Interviewer: The target is a putative transcriptional regulator from Staphylococcus: MRFTDMAVVFDKAQSILNNNHAITESYIPSALEREKFASTFIGNAISMPHGNPKEVLKSHVIVFKHEQGLLWKQNKVKLVFFLAITEADIPIMKKIIHNIADLTENDVDQYLLLDEQVLQKKIMTLIRE

The starting nanobody, numbered sequentially, is: EVQLVESGGGLVQAGGSLRLSCAASGFTVSSNLMTWYRQAPGKEREWVAAISSGGNTAYADSVKGRFTISRDNSKNTVYLQMNSLKPEDTAVYYCNVKLWDSSGREHEYWGQGTQVTVSS

Here is the predicted structure of the unmutated complex.
């Protein structure tokens, strides 16, 4: 169950990013290796998986929500911010991480209640601010 | 040169308190996500608590209500106040930060750790 839950997120992220021509075939393997050695869990049921920026062709942020939570190594995660950020966009990466890390437990609970279109708008505002 | 130095560990009886410090150099604590981990003998390293650049805090369920993460920006130091300690809290406690250099490469830094031992 544990690896299957996280693996499903990575498989779905790969499909979405490939359909958008956003990554090379090496990106998802690099993100898995990054997660294997140092989890991207940041607390408040959030994780931020990411890989090698050199394998990203177009920057994307994908959000997965799991209302009951999934096991992310030793932690329960309800929101996954899957980051695919080009080298050119790395200067904004720290800002993105800061804004996501500032989400409170209450914010996460509210994000889980939103339909997809409202959530997408909230995420775009979060990334820009 | 980036360095993290933990201190404040020791032997304490169950129900007692300790305050851990993580003194940082080579980067600004208030500009980064700072995290405490712990590792008990025979177990994998476990996420404990974090404080974001904006001051938002997060805790593992096992320590919520007993531990408080904080920082003093003038001393570039992060703290972990540990109250109502249990034998299960026995571990080496590590401070952690992830930084990106100008080329976009991510570097992860750990301190040497400080031992906390809680006797029953």
């Amino acid at each position: 169950m544990r690896f299957t839950d996280m693996a499903v997120v990575f498989d779905k992220a790969q499909s979405i990013l490939n359909n958008n021509h956003a990554i090379t075939e090496s990106y998802i393997p690099s993100a898995l290796e990054r997660e294997k050695f140092a989890s991207t869990f940041i607390g408040n049921a959030i994780s931020m998986p990411h890989g090698n920026p050199k394998e990203v062709l177009k920057s994307h942020v994908i959000v997965f929500k799991h209302e009951q939570g999934l096991l992310w190594k030793q932690n329960k995660v309800k929101l996954v911010f899957f980051l695919a950020i080009t080298e050119a966009d790395i200067p904004i990466m720290k800002k993105i991480i800061h804004n996501i890390a500032d989400l409170t437990e209450n914010d996460v609970d509210q994000y889980l209640l939103l339909d997809e279109q409202v959530l997408q708008k909230k995420i775009m505002t979060l990334i820009r601010e | 040169e980036v360095q993290l130095v933990e201190s404040g560990g020791g032997l304490v009886q169950a129900g007692g308190s300790l305050r851990l410090s993580c003194a940082a150099s080579g980067f600004t604590v208030s500009s980064n996500l700072m995290t405490w981990y712990r590792q008990a003998p025979g177990k994998e390293r476990e996420w404990v608590a974090a404080i974001s650049s904006g001051g938002n805090t997060a805790y593992a369920d096992s320590v919520k209500g007993r531990f408080t993460i904080s920082r003093d920006n003038s001393k570039n130091t992060v703290y972990l106040q540990m109250n109502s300690l249990k034998p299960e809290d026995t571990a080496v406690y590590y401070c952690n930060v992830k930084l990106w250099d100008s080329s976009g490469r991510e570097h992860e830094y750990w301190g040497q750790g400080t031992q906390v031992t809680v006797s029953s």

Designer: All structures and binding changes here are computed predictions, unconfirmed by measurement.

Interviewer: Take the nanobody's serine 53 to arginine in CDR2, with glutamate 108 to valine in CDR3. Ser53 hydrogen-bonds to target His98, and Glu108 grazes target Ala38. What is the expected effect?

Designer: They are expected to enhance binding, and this variant becomes the parent sequence. Arg53 rests against His98, while Val108 brushes target Arg34 and Ala38. Either mutation could be responsible.

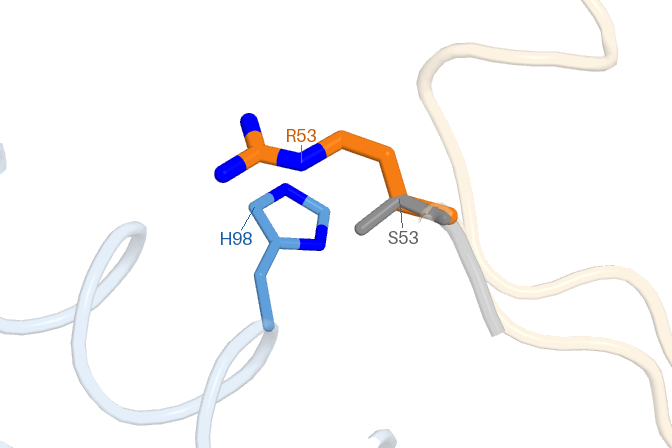
Serine 53 to arginine beside target His98, with the old side chain gray, the new one orange and the target blue. Each close-up shows one of several predicted models, with close polar atoms joined by dashes; the discussion ignores those that don't recur across predictions.

Interviewer: How does aspartate 101 to glutamine affect the bound state? This CDR3 residue has no lasting target contact.

Designer: The modelled bound state is essentially unaltered, so Asp101 stays. Glutamine doesn't engage the target either.

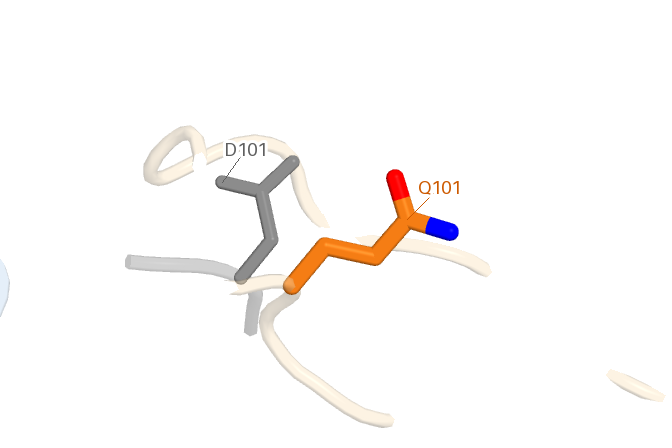
Aspartate 101 to glutamine, with no target residue near enough to draw.

Interviewer: What's the verdict on arginine 53 to serine with tryptophan 100 to tyrosine? Arg53 lies against target His98, and CDR3's Trp100 against target Ile90, Met93, Lys94 and Ile97.

Designer: Unfavourable, with much weaker predicted binding. Ser53 hardly reaches His98, and Tyr100 keeps only Ile97. The smaller ring probably covers this largely hydrophobic helix face poorly, though both mutations may contribute.

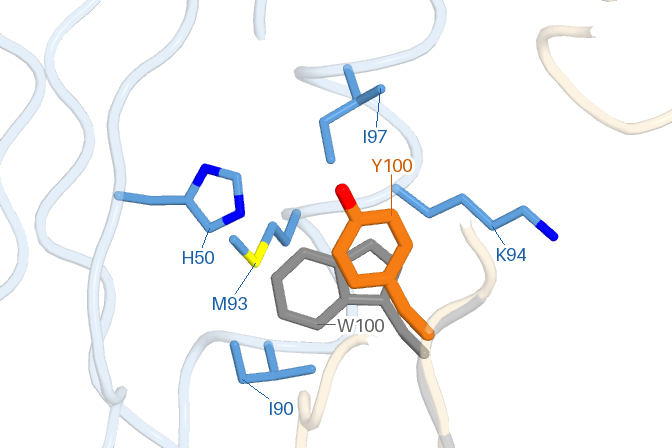
Tryptophan 100 to tyrosine, with target His50, Ile90, Met93, Lys94 and Ile97.

Interviewer: What should glycine 54 to glutamine do? This CDR2 glycine hydrogen-bonds through its backbone to target Asp102.

Designer: It is expected to diminish binding greatly. Gln54 hydrogen-bonds to Asp102 and Arg53 gains a salt bridge there, but the nanobody's Ser52 and Asn56 lose contacts with target Ala101. A side chain here seems to unseat the loop.

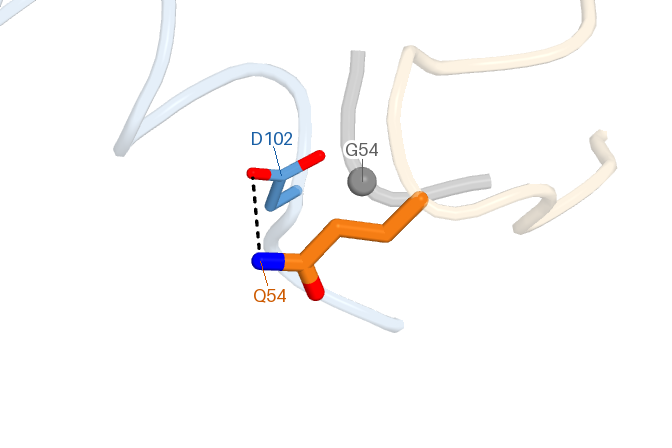
Glycine 54 to glutamine, with target Asp102.

Interviewer: And alanine 58 to glycine, where CDR2 sits against target Gly43?

Designer: The bound state is predicted to be destabilised. Gly58 merely skims target Asn44. Removing the methyl group probably leaves a gap against that target loop.

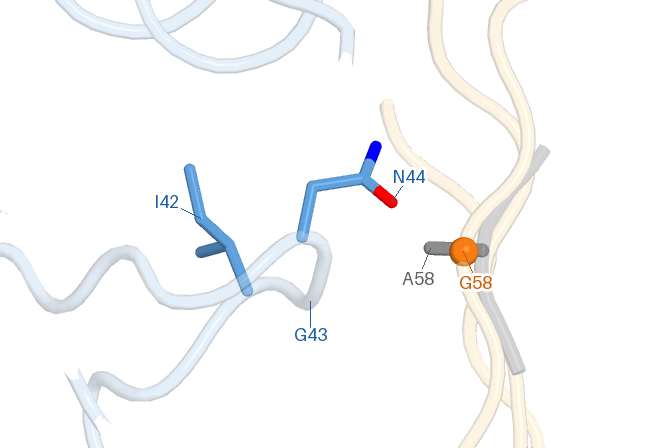
Alanine 58 to glycine, with target Ile42, Gly43 and Asn44.

Interviewer: Your verdict on glycine 104 to asparagine? This CDR3 residue only brushes target Pro53 and Ile90.

Designer: Favourable: predicted binding improves, and Asn104 joins the parent sequence. It settles against Ile90, plausibly adding contact surface that glycine cannot supply.

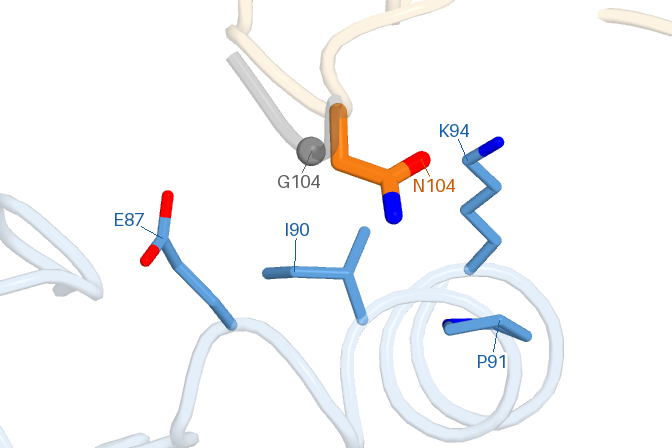
Glycine 104 to asparagine, with target Glu87, Ile90, Pro91 and Lys94.

Interviewer: What about tryptophan 100 to arginine, at the patch formed by target Ile90, Met93, Lys94 and Ile97?

Designer: That is expected to diminish binding sharply. The nanobody adopts a different pose, with Arg100 hydrogen-bonding to target His66. A charged side chain is probably a poor substitute for a broad ring on that patch.

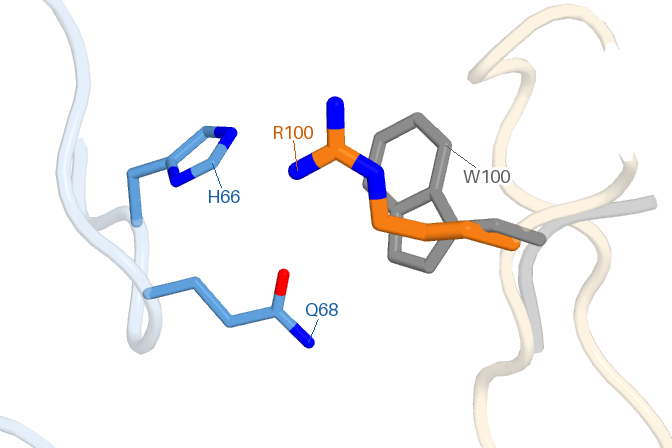
Tryptophan 100 to arginine, with the old binder laid onto the new pose and target His66 and Gln68 drawn.

Interviewer: How would you characterise serine 52 to histidine? In CDR2, Ser52 touches target Ala101 and hydrogen-bonds to target Asp102.

Designer: The computed bound state is destabilised. His52 reaches target Ile42 and bonds to Ala101's backbone, but the Asp102 bond goes. So do the hydrogen bonds from the nanobody's Gly54 to Asp102 and from its Asn56 to Ala101. The ring may be too bulky for this network.

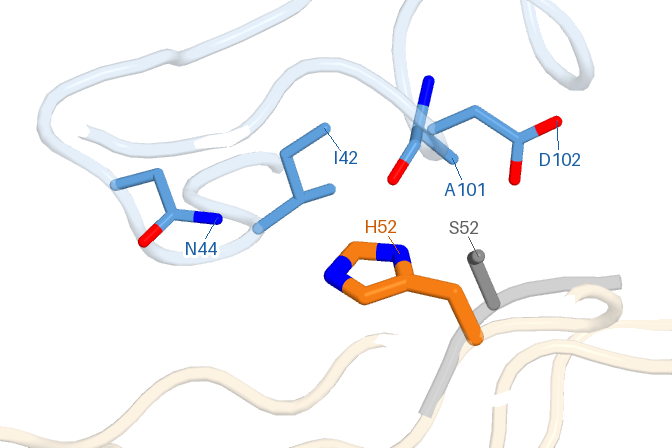
Serine 52 to histidine, with target Ile42, Asn44, Ala101 and Asp102.

Interviewer: And arginine 53 to phenylalanine with asparagine 104 to proline? The old residues lean on target His98 and Ile90, respectively.

Designer: Neutral. Predicted binding is about the same, so neither is kept. Both contacts survive, while Phe53 adds target Ile97 and Pro104 adds target Glu87. These positions may mainly need to supply surface, although opposing effects could be cancelling.

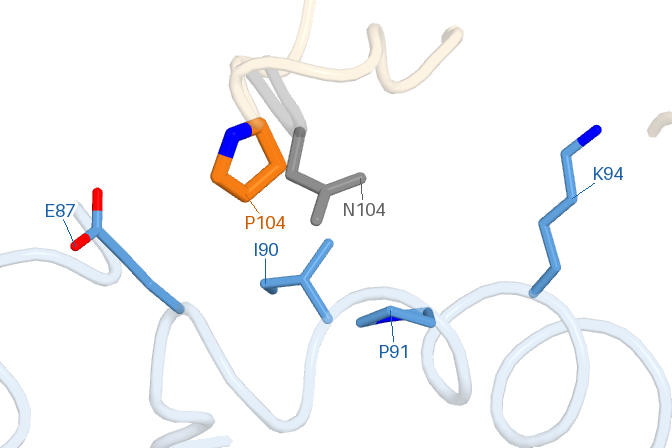
Asparagine 104 to proline, with target Glu87, Ile90, Pro91 and Lys94.

Interviewer: What do you expect from glycine 54 to aspartate, at the backbone hydrogen bond to target Asp102?

Designer: Far weaker predicted binding. Asp54 puts a negative charge beside Asp102, and the nanobody's Ser52 and Asn56 again lose their contacts with target Ala101. Repulsion may contribute, but neutral glutamine causes similar disruption, so the shared problem is probably having a side chain.

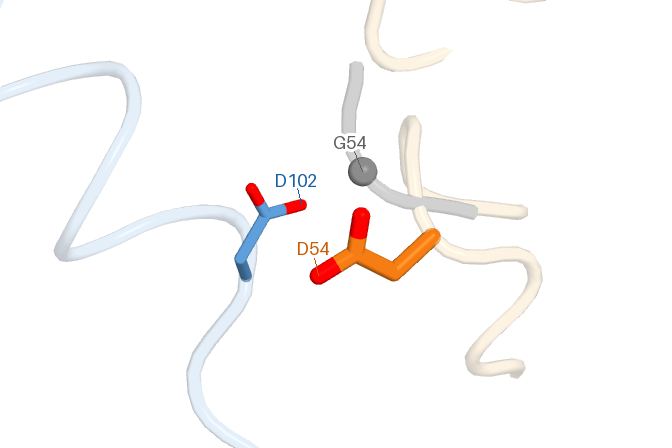
Glycine 54 to aspartate, with target Asp102.

Interviewer: How does the bound state respond to leucine 33 to methionine with serine 52 to glycine? CDR1's Leu33 touches target Ile42, and Ser52 engages target Ala101 and Asp102.

Designer: It is strongly destabilised in the model. Met33 still touches Ile42, but Gly52 loses hold of the target, and the nanobody's Gly54 and Asn56 each lose a hydrogen bond. That points to the missing serine hydroxyl, though this variant doesn't isolate it.

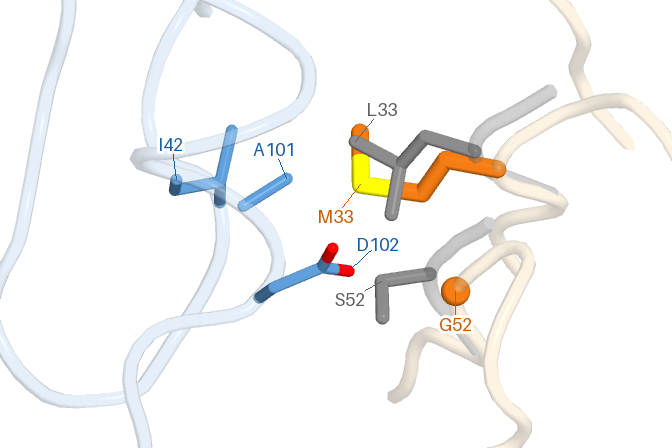
Leucine 33 to methionine and serine 52 to glycine, with target Ile42, Ala101 and Asp102.

Interviewer: What's the verdict on asparagine 56 to tyrosine? This CDR2 residue touches target Asp102 and hydrogen-bonds to the backbone of target Ala101 and Leu103.

Designer: Very unfavourable for predicted binding. Tyr56 lies against Asp102 and target Thr104 but makes neither bond. A compact amide apparently fits the exposed backbone at this helix end in a way the ring cannot.

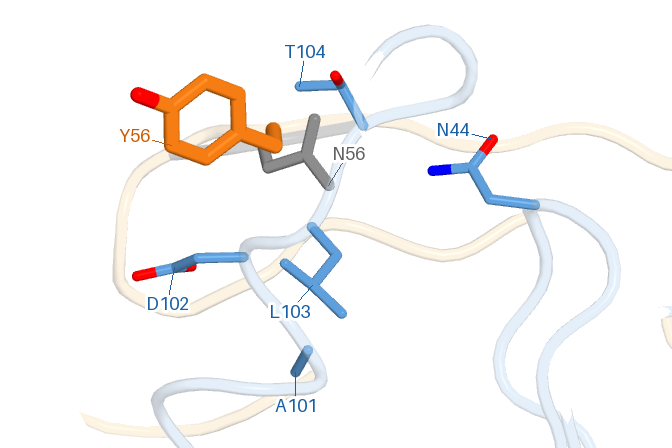
Asparagine 56 to tyrosine, with target Asn44 and Ala101 through Thr104.

Interviewer: What is the expected effect of lysine 98 to asparagine? This CDR3 lysine lightly touches target Arg34, Ala38 and Ser39.

Designer: It is expected to enhance binding, and Asn98 enters the parent sequence. It only grazes Arg34, while the nanobody's Leu33 gains contact with target Ala101 and its Ser52 nestles against target Asp102. Removing a positive charge near Arg34 is a plausible reason.

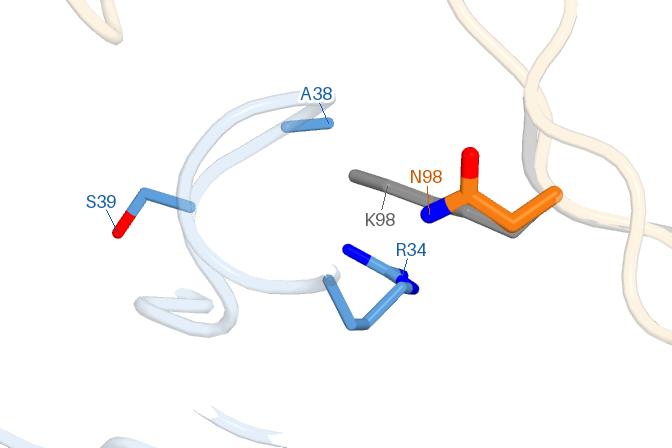
Lysine 98 to asparagine, with target Arg34, Ala38 and Ser39.

Interviewer: What is the impact of glycine 55 to aspartate? This CDR2 residue is just within reach of target Asp102.

Designer: The predicted bound state is about as stable, and Gly55 stays. Asp55 remains marginal to the interface, probably too far out for its charge to matter, although the nanobody's Ser52 sits less snugly against Asp102.

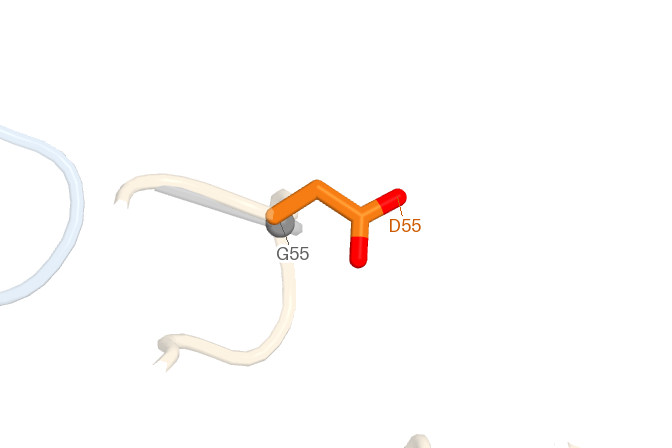
Glycine 55 to aspartate, with no target residue close enough to show.

Interviewer: And glycine 55 to asparagine, at that same faint contact with target Asp102?

Designer: Neutral. Predicted binding is little changed, and the parent sequence stands. The contacts mirror aspartate's, suggesting this position has room that position 54 lacks.

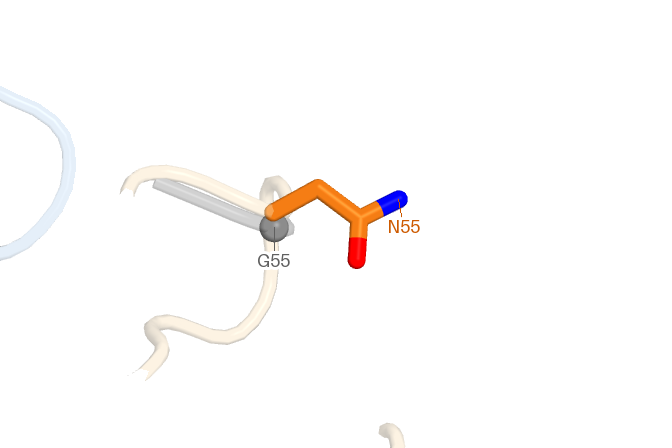
Glycine 55 to asparagine, with no target residue in drawing range.

Interviewer: What about arginine 53 to serine with asparagine 56 to tyrosine? Arg53 touches target His98, while Asn56 bonds to the backbone of target Ala101 and Leu103 and touches Asp102 and Thr104 beside them.

Designer: The pair is expected to diminish binding. Ser53 hydrogen-bonds to His98, but Tyr56 again lacks both backbone bonds. That is the likely cost, given tyrosine's effect alone, though the parent sequence differs here.

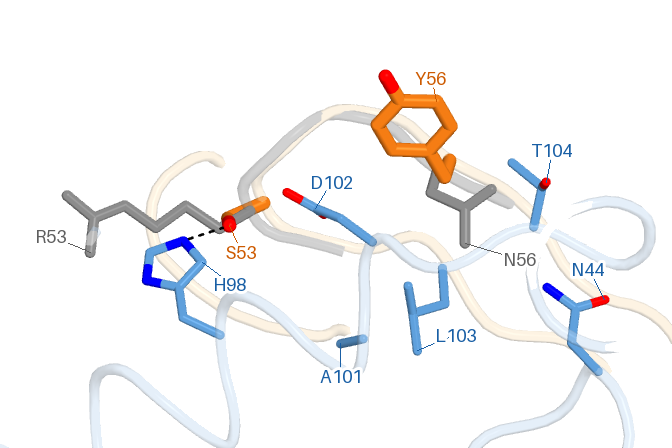
Asparagine 56 to tyrosine and arginine 53 to serine, with target Asn44, His98 and Ala101 through Thr104.

Interviewer: How would you characterise asparagine 98 to leucine, where the nanobody skims target Arg34?

Designer: The modelled bound state is roughly unaltered, so Asn98 remains. Leu98 brushes Arg34 and target Ile97. That two uncharged residues fare alike supports the idea that lysine's charge is a liability here.

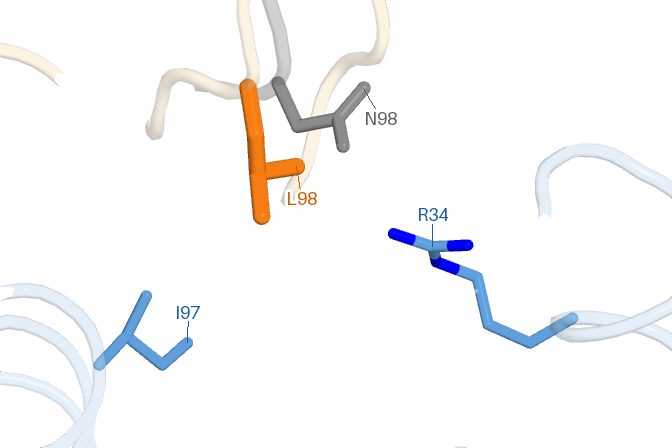
Asparagine 98 to leucine, with target Arg34 and Ile97.

Interviewer: Your verdict on alanine 58 to valine, against target Gly43?

Designer: Neutral, with similar predicted binding, so Ala58 stays. Val58 rests on target Asn44 instead. In the nanobody's framework, Arg45 gains a backbone hydrogen bond to target Gln74, while Trp110 loses target Ala38. Either small side chain seems to fill the space glycine leaves.

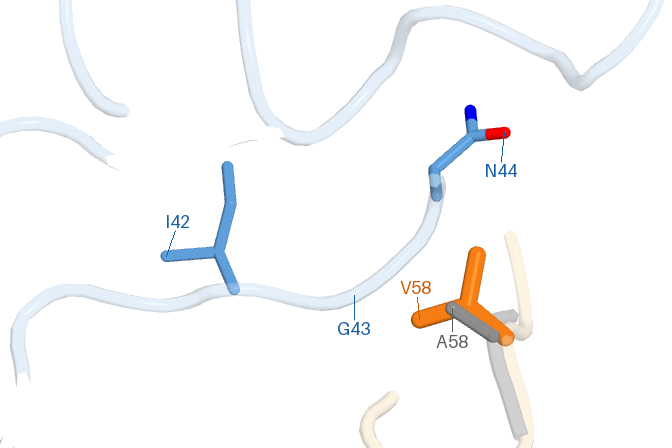
Alanine 58 to valine, with target Ile42, Gly43 and Asn44.

Interviewer: Which design comes out best overall?

Designer: The one carrying serine 53 to arginine, lysine 98 to asparagine, glycine 104 to asparagine and glutamate 108 to valine. It is predicted to bind far better than the start, with a confidently modelled interface.

Its sequence is: EVQLVESGGGLVQAGGSLRLSCAASGFTVSSNLMTWYRQAPGKEREWVAAISRGGNTAYADSVKGRFTISRDNSKNTVYLQMNSLKPEDTAVYYCNVNLWDSSNREHVYWGQGTQVTVSS

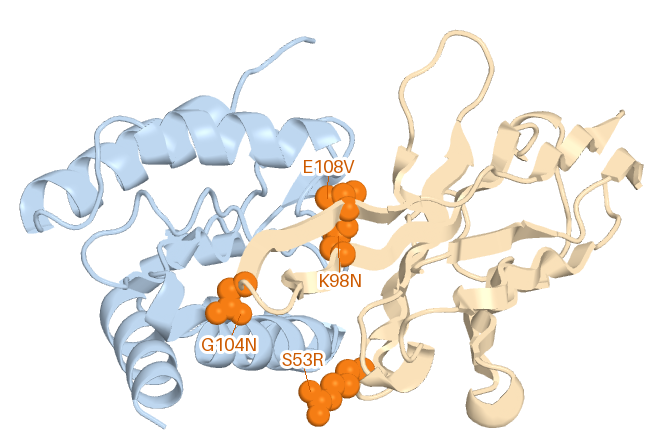
The final complex, with the target pale blue, the binder pale orange and side chains that differ from the start as orange spheres.

Interviewer: What does this target want from a binder?

Designer: The predictions favour a close-fitting CDR2 around target Ala101 to Leu103: a small hydroxyl at nanobody position 52, glycine at 54 and asparagine's amide at 56. They also favour tryptophan at 100, covering the target helix around Ile90, Met93 and Lys94.

Around those anchors, they favour a small hydrophobic side chain at 58, an uncharged one at 98 and something at 104 that reaches target Ile90. Arg53 and Val108 help as a pair, while 55 and 101 tolerate the mutations tried.

The nanobody's Leu33 and Trp47 cover target Ile42, and its Lys64 and Glu106 form salt bridges with target Glu105 and Arg34, respectively, though no variant tests these individually.

The predictions argue against bulk at 52, 54 or 56, glycine at 58, positive charge at 98 or 100, and any new contact that costs the CDR2 hydrogen bonds.